The target is an AMMECR1 domain-containing protein from Entamoeba, possibly just one domain of it, and the starting design is a 66-residue minibinder. All structures and outcomes here come from computation, and none has been confirmed by experiment.

Target sequence: MEAFTKEQEKFLIKLVRECGRNEIKGERTGEYKEEAEKLGLDCSCGGCFVTYTLHGDLRGCIGCFSPHGPFYQIVKKYCKYALHDDRFDPMTLSEFEQVDIAVSMLTEPIYVKDPLKAVIPGVHGIIVSKRKLNGTYLPEVCTEENWDVKTFVTHCARYKAGIYGDVLNDPEVKWQTYKSIVAHSK

Starting design: MAERELIGGVLMFGQDGNWYLLLIYRVDGRLRFDLDQVDPDNPTPEQRRALEVTRENARRSREQRQ

Structure prediction before any mutation:
């Protein structure tokens, strides 16, 4: 999966709007299992974030790494946490009706032997690790910086993980790829 | 080279015991994210700016409600 389908995106946004409205009103949210399974959104994920913006400004954002359970249930949980983001005053129903919503999925990382062959710019994020050191770049960093893959992965090792030396030939260095997929209310 | 607007930063504590900062940008009307491992006591200038933007957003949001 490199992007949500239109149907998946529409479902995720509907889920957040209904769940958030019900949460603010103190009401229960209905069942989504059959629709989510039909859309393949009962999958596992490597991470999830729910982000609200209001009038162009950040209004709430909460997320997690390596959650357990099906993705749509993680979205249900974290859309509520993002409403209760304690850095902001409690969100009112009037504000919530006006927010823009983004639902972010990080796919589960997979180990790769050769990041130069595995990474497609703009599609894959990279995780590099050696012993306790680790770092990551999300996919869009590669294309926003106009880097080739070698620069993208070696820059990540040096400047995000603090790993020096000939990282591409170091047998102790481990590489993982993942994807970052975002559904937007717009 | 797309122009990006920093709109916030979200400080998170991971289950691995490390602190992370999710930097949030707007690019061509859509949200884009970057993820840093961060020392909350010694953030980089970009990390500090992201945290300051979030603090300003919270203040602005409160003022708009009044």
């Amino acid at each position: 999966m490199e992007a949500f389908t239109k149907e998946q995106e529409k479902f995720l946004i509907k889920l957040v709007r209904e769940c958030g409205r019900n949460e603010i009103k103190g009401e229960r949210t209905g069942e989504y299992k059959e629709e989510a399974e039909k859309l393949g959104l009962d999958c596992s994920c490597g991470g999830c974030f729910v982000t609200y913006t209001l009038h162009g400004d950040l209004r709430g954002c909460i997320g997690c790494f390596s959650p357990h359970g099906p993705f749509y249930q993680i979205v249900k949980k974290y859309c509520k946490y993002a409403l209760h983001d304690d850095r902001f005053d409690p969100m009112t129903l009037s504000e919530f009706e006006q927010v823009d919503i983004a639902v972010s999925m990080l796919t589960e990382p997979i180990y790769v032997k050769d990041p130069l062959k595995a990474v497609i710019p703009g599609v894959h994020g990279i995780i590099v690790s050696k012993r306790k050191l680790n770092g990551t770049y999300l996919p869009e960093v590669c294309t926003e910086e106009n880097w080739d893959v070698k620069t993208f992965v070696t820059h990540c090792a040096r400047y995000k993980a603090g790993i020096y030396g000939d990282v591409l030939n170091d047998p102790e260095v481990k590489w993982q790829t993942y994807k970052s997929i975002v559904a937007h209310s717009k | 080279m797309a122009e990006r607007e920093l709109i916030g930063g979200v400080l998170m504590f991971g289950q691995d015991g490390n602190w992370y900062l999710l930097l949030i940008y707007r690019v061509d009307g859509r949200l884009r994210f970057d993820l840093d491992q961060v020392d909350p006591d010694n953030p980089t200038p970009e990390q500090r700016r992201a945290l300051e933007v979030t603090r300003e957003n919270a203040r602005r949001s409160r003022e708009q409600r009044q």

The binder meets the target with three strands and a helix. From the strands, Met12, Tyr20, Leu22 and Leu35 lie against target Phe49 or Phe65, Ile24 against target Leu58 and Cys61, and Leu31 against target Thr51, Thr53 and Ala102. Binder Asp34 and Asp36 pair with target Lys160, while the helix runs past target Asp57, Arg59, Phe88 and Asp89.

Every swap is made in the binder and judged against the parent sequence, the best design so far.

Round 1. Would R30L, D36Q and A58Y together make the binder better?

Prediction: Probably not; it looks worse. In the parent sequence, Arg30 hydrogen-bonds to target His184, Asp36 forms a salt bridge with target Lys160, and Ala58 rests on target Phe88. The swaps remove two charged partners and add bulk, but the variant cannot be placed reliably on the target, and no single swap can be blamed.

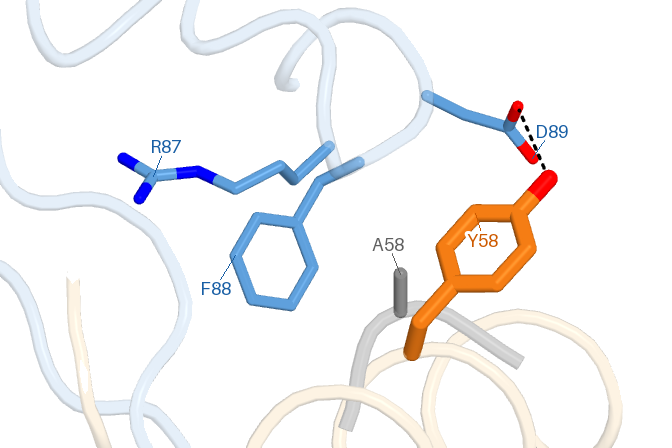
Close-up of A58Y near target Arg87, Phe88 and Asp89, with the old side chain gray, the new one orange and target residues blue. Each close-up shows one of several predicted models, with close polar atoms joined by dashes; a bond that most other predictions lack is treated as absent in the text.

Round 2. Does M12L affect how the binder binds the target?

Prediction: It doesn't appear to. Leucine loses methionine's contact with target Gly63 but keeps Phe49 and Phe65, which suggests that covering these rings matters more. The swap is not kept.

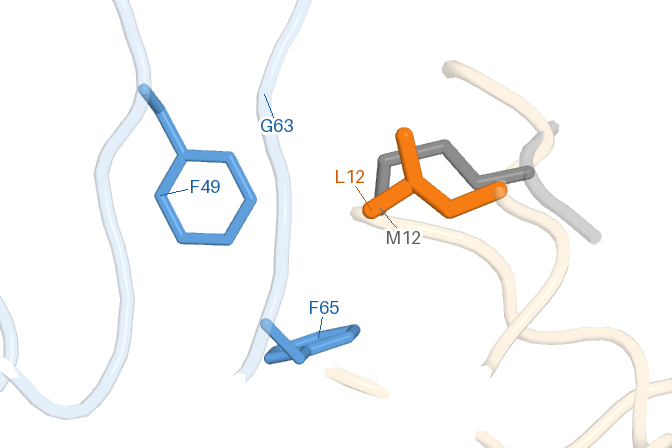
Close-up of M12L with target Phe49, Gly63 and Phe65.

Round 3. Briefly, what does L31D do to binding?

Prediction: Impairs it. Leu31, on the third strand, covers target Thr51, Thr53 and Ala102. No dependable complex emerges with aspartate, plausibly because burying a charge on this uncharged patch is costly.

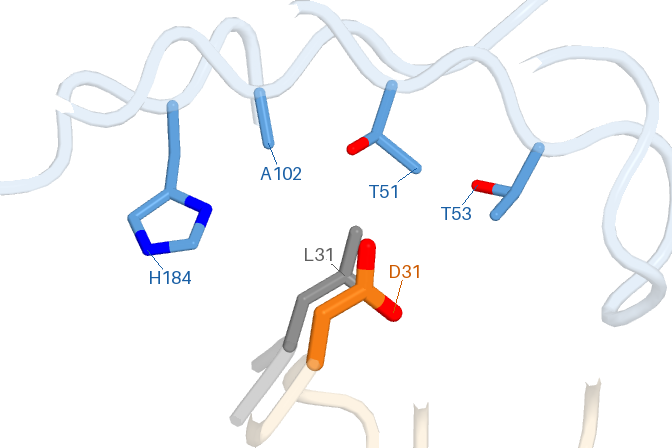
Close-up of L31D with target Thr51, Thr53, Ala102 and His184.

Round 4. Would L21I, F33P and D34E tighten or loosen the grip on the target?

Prediction: Loosen it. Leu21 has no lasting target contact, Phe33 grazes the surface around target Thr51 and Val182, and Asp34 pairs with target Lys160. The variant's placement is uncertain. Proline lacks a backbone NH and could disrupt the third strand, though its effect is not isolated.

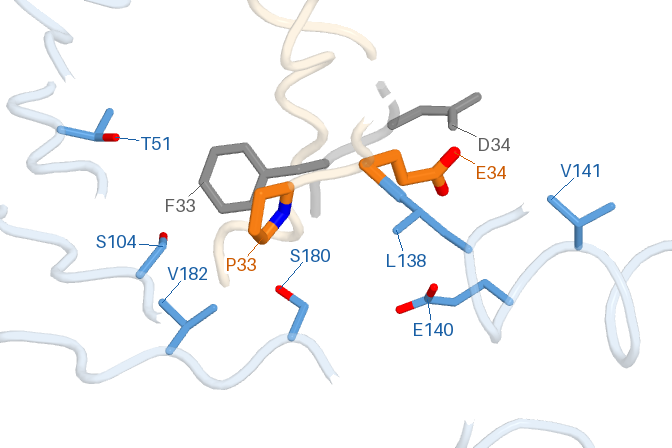
Close-up of F33P and D34E near target Thr51, Leu138, Glu140 and Val182.

Round 5. If we introduce I24M, should we expect the binder to improve?

Prediction: No, expect a decline. Ile24, on the second strand, nestles against target Leu58 and Cys61. Methionine is also hydrophobic, yet yields no trustworthy complex, so isoleucine's stiffer, branched shape may matter.

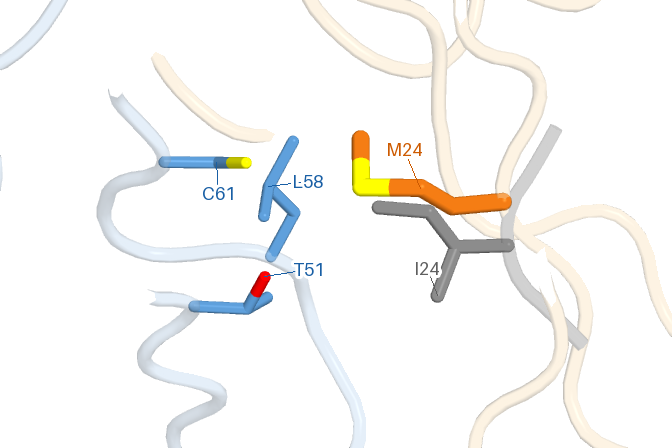
Close-up of I24M with target Thr51, Leu58 and Cys61.

Round 6. Should we expect L31G to boost binding?

Prediction: No, expect a steep decline. Glycine leaves no side chain to cover target Thr51, Thr53 and Ala102, and the binder finds no reliable position. As with aspartate, lost hydrophobic packing is a likely cause, and glycine may also loosen the strand.

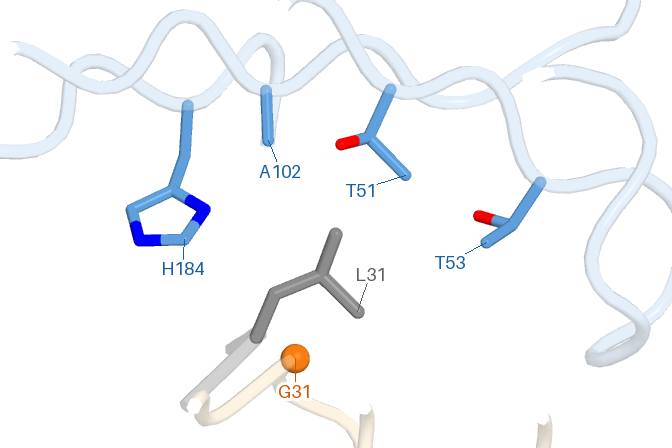
Close-up of L31G with target Thr51, Thr53, Ala102 and His184.

Round 7. Would R26F, R32L and F33M make the binder better?

Prediction: Probably not; it looks worse. Phe26 still touches target Gly56 but cannot make arginine's hydrogen bond to its backbone. Leu32 extends its position's contacts from target Glu140 to Val141 and Glu144, and Met33 settles on target Thr51. Binder Arg4 and Arg30 gain salt bridges, but Arg30 loses its packing with target His184 and Tyr20 with target Phe65. The losses seem to outweigh the gains.

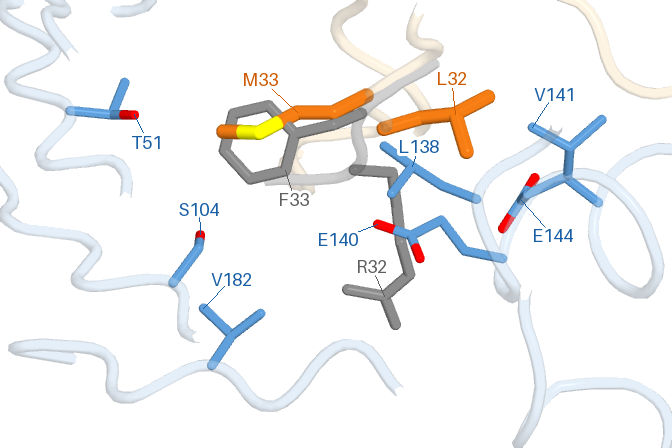
Close-up of R32L and F33M near target Thr51, Glu140, Val141 and Glu144.

Round 8. Do V10E, M12V and A58F affect how the binder binds?

Prediction: They seem to: binding weakens sharply. The swaps put a charge where Val10 meets target Cys61 and Arg87, shorten the side chain reaching target Phe49 and Phe65, and add a ring where Ala58 meets target Phe88. Any of these could contribute, and the modelled complex is too uncertain to tell.

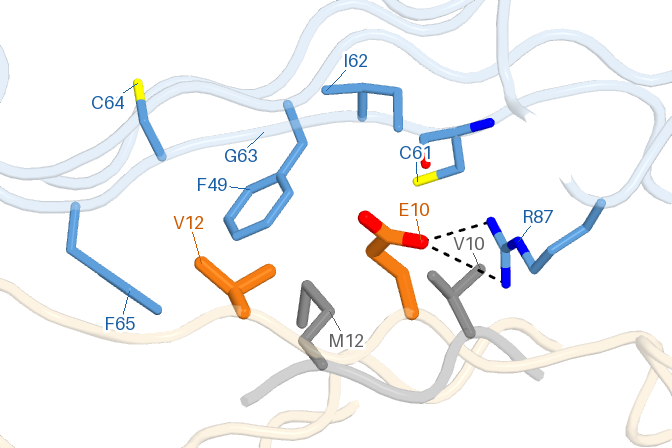
Close-up of V10E and M12V near target Phe49, Cys61, Phe65 and Arg87.

Round 9. In short, what does I7V do to binding?

Prediction: Improves it greatly. Ile7, on the first strand, only brushes target Thr53, Gly56 and Leu58, whereas valine sits firmly against Leu58. Binder Thr54 also reaches Leu58 and Phe33 engages target Val182, although Gly9 loses a backbone hydrogen bond to target Arg87. The smaller side chain may let the surfaces fit more snugly. This becomes the parent sequence.

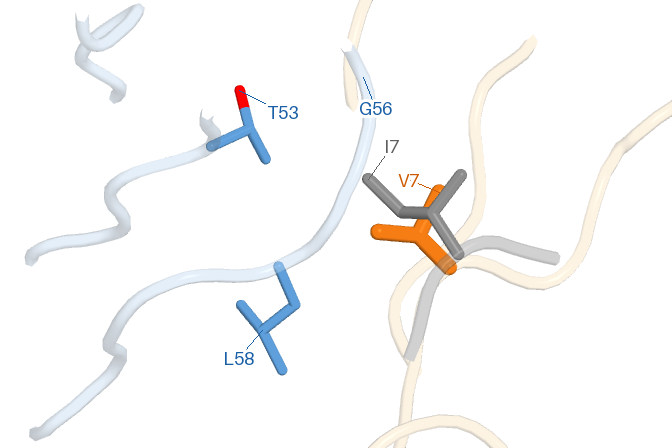
Close-up of I7V with target Thr53, Gly56 and Leu58.

Round 10. Would P43L tighten or loosen the grip?

Prediction: Loosen it considerably. Neither residue at this loop position holds a target contact, and binder Gly9 and Thr54 even gain contacts with target Arg87. The contacts do not explain the drop; proline may help shape the binder's own fold.

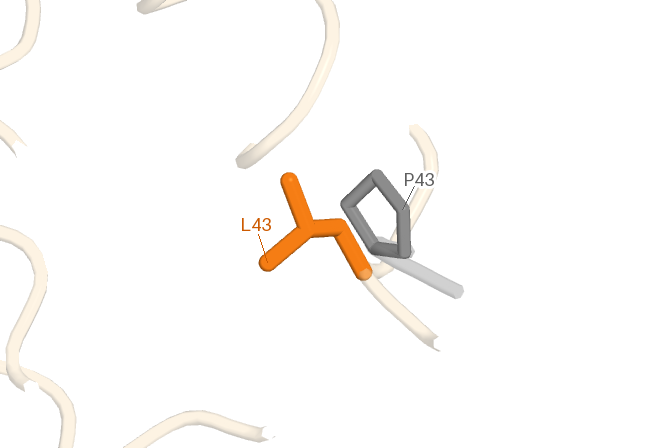
Close-up of P43L, with no target residue near enough to be drawn.

Round 11. If we introduce R65W, should we expect an improvement?

Prediction: No, expect a decline. Arg65, on the helix, sits near the like charge of target Arg59, but it pairs with target Glu95 and hydrogen-bonds to the backbone of target Pro90. Tryptophan makes no lasting contact, and binder Arg62 loses its salt bridge to target Asp89. Arginine's polar bonds are apparently worth the repulsion.

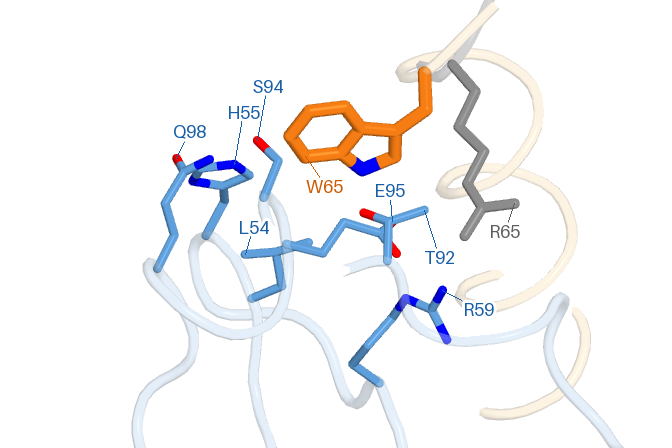
Close-up of R65W near target Arg59, Thr92 and Glu95.

Round 12. Should we expect N18D, L31F and D34V to boost binding?

Prediction: No, expect a large decline. Asn18 only skims target Asn134, and valine cannot replace Asp34's salt bridge to target Lys160. Phenylalanine may be too bulky for Leu31's place on target Thr51 and Thr53. With no reliable complex, these causes cannot be separated.

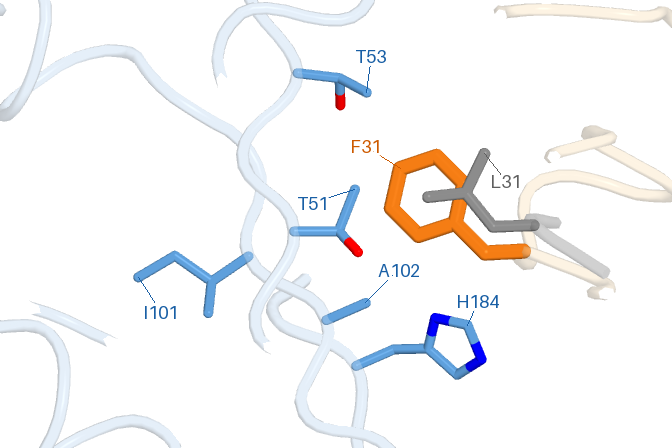
Close-up of L31F with target Thr51, Thr53, Ala102 and His184.

Round 13. Would N57A make the binder better?

Prediction: Probably, yes, and by a wide margin. In the parent sequence, Asn57 touches target Asp57, while alanine touches Leu58 as well. Alanine favors helices and may seat this one better, enough to offset the loss of binder Arg62's salt bridge to target Asp89. N57A joins I7V in the parent sequence.

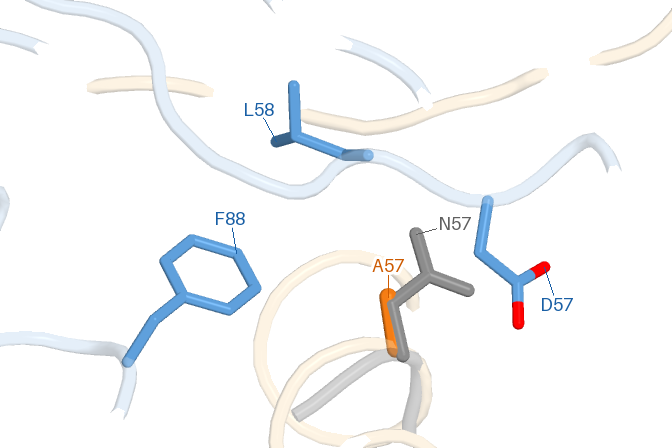
Close-up of N57A with target Asp57, Leu58 and Phe88.

Round 14. Does S61F affect how the binder binds?

Prediction: It doesn't appear to. Ser61, on the helix, hydrogen-bonds to target Arg59. Phenylalanine instead lies against target Leu54, Asp57, Arg59 and Phe88, while binder Ala57 loses touch with target Leu58. The trade looks even, and serine stays.

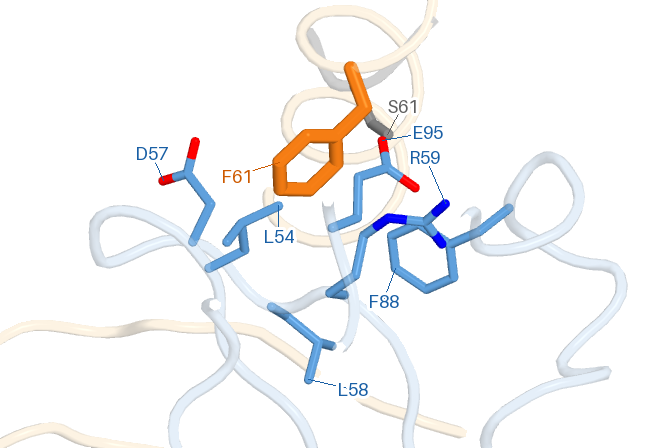
Close-up of S61F with target Leu54, Asp57, Arg59 and Phe88.

Round 15. Briefly, what do G29Q, Q37Y and R62H do to binding?

Prediction: Improve it. Gln37 barely reaches target Asn134, whereas tyrosine spreads its ring over Asn134, Gly135 and Thr136. His62 keeps arginine's contact with target Asp89 and adds a hydrogen bond. Gln29, in a loop, grazes target Lys186, where glycine had no steady contact. Binder Phe33 also gains target Thr51 and Ala102. The credit belongs to the set, and all three swaps enter the parent sequence.

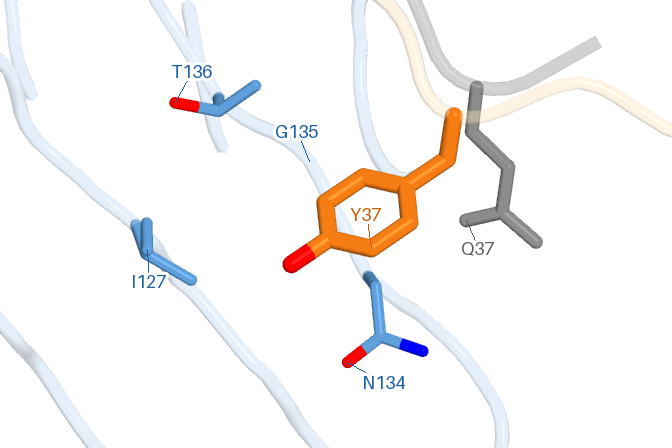
Close-up of Q37Y with target Ile127, Asn134, Gly135 and Thr136.

Round 16. Would G14M, Q15Y and F33W tighten or loosen the grip?

Prediction: Loosen it greatly. Met14 rests on target Phe65, which glycine only skims, but Tyr15 gives up glutamine's hydrogen bond to the backbone of target Ser66. Trp33 meets target Ser104 in place of Thr51, Ala102 and Val182, and binder Tyr37 loses target Gly135 and Thr136. The larger ring may displace the third strand, though the other swaps could share the blame.

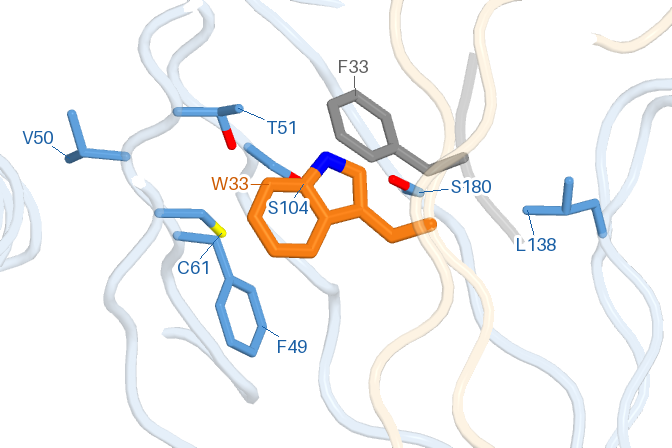
Close-up of F33W near target Phe49, Thr51, Ser104 and Leu138.

Round 17. If we introduce L22F, should we expect the binder to improve?

Prediction: No, expect no meaningful change. On the second strand, phenylalanine keeps leucine's contact with target Phe49 and adds Cys61, while binder Ile24 gains target Thr51. Either hydrophobic side chain seems adequate, and leucine stays.

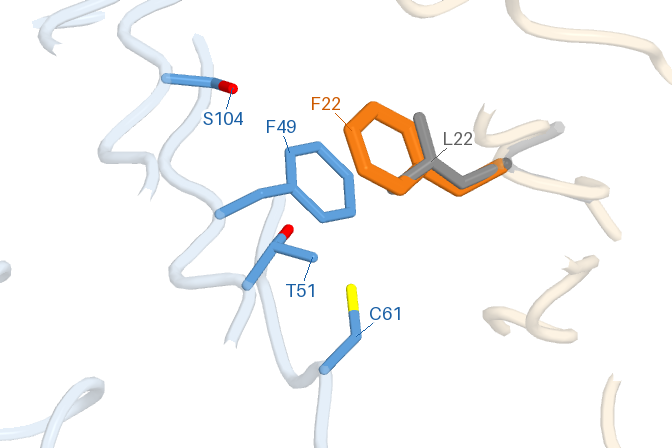
Close-up of L22F with target Phe49, Thr51, Cys61 and Ser104.

The best design overall comes from round 15 and carries I7V, G29Q, Q37Y, N57A and R62H. It is predicted to bind far better than the starting design, with a confidently modelled interface.

Final design: MAERELVGGVLMFGQDGNWYLLLIYRVDQRLRFDLDYVDPDNPTPEQRRALEVTREAARRSHEQRQ

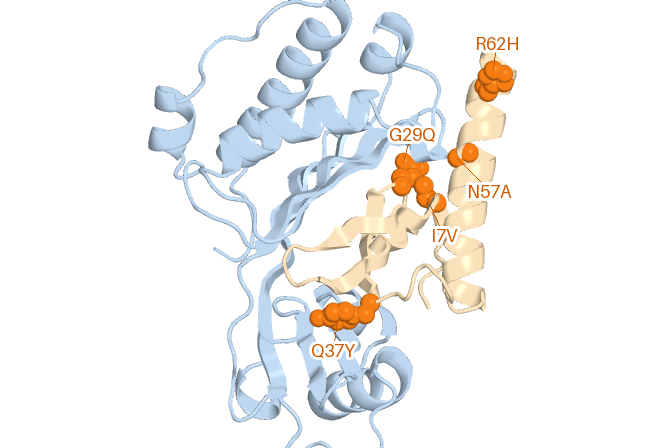
The whole final complex, with the target pale blue, the binder pale orange and side chains that differ from the start shown as orange spheres.

So what does this target want? The predictions favor well-fitted hydrophobic side chains on the binder's strands. Leu31 suits target Thr51 and Thr53, with Phe33 alongside, and Ile24 suits target Leu58 and Cys61. Near target Phe49 there is more latitude: methionine or leucine at binder position 12, and leucine or phenylalanine at 22. The largest predicted gains come from smaller side chains, Val7 and Ala57, both against target Leu58.

Around this core, the favored design offers matched polar partners: Asp34 and Asp36 for target Lys160, Arg26 for the backbone of target Gly56, His62 for target Asp89 and Arg65 for target Glu95. Tyr37 covers target Asn134 to Thr136. Of these, only Arg65 is tested alone.

The predictions argue against aspartate or glycine at binder position 31, methionine at 24, tryptophan at 65 and leucine in place of Pro43, even though that proline lies away from the target. Replacing Phe33 or putting a ring at 58 also fares poorly, though only in combined swaps. Extra contacts alone are not enough to improve predicted binding.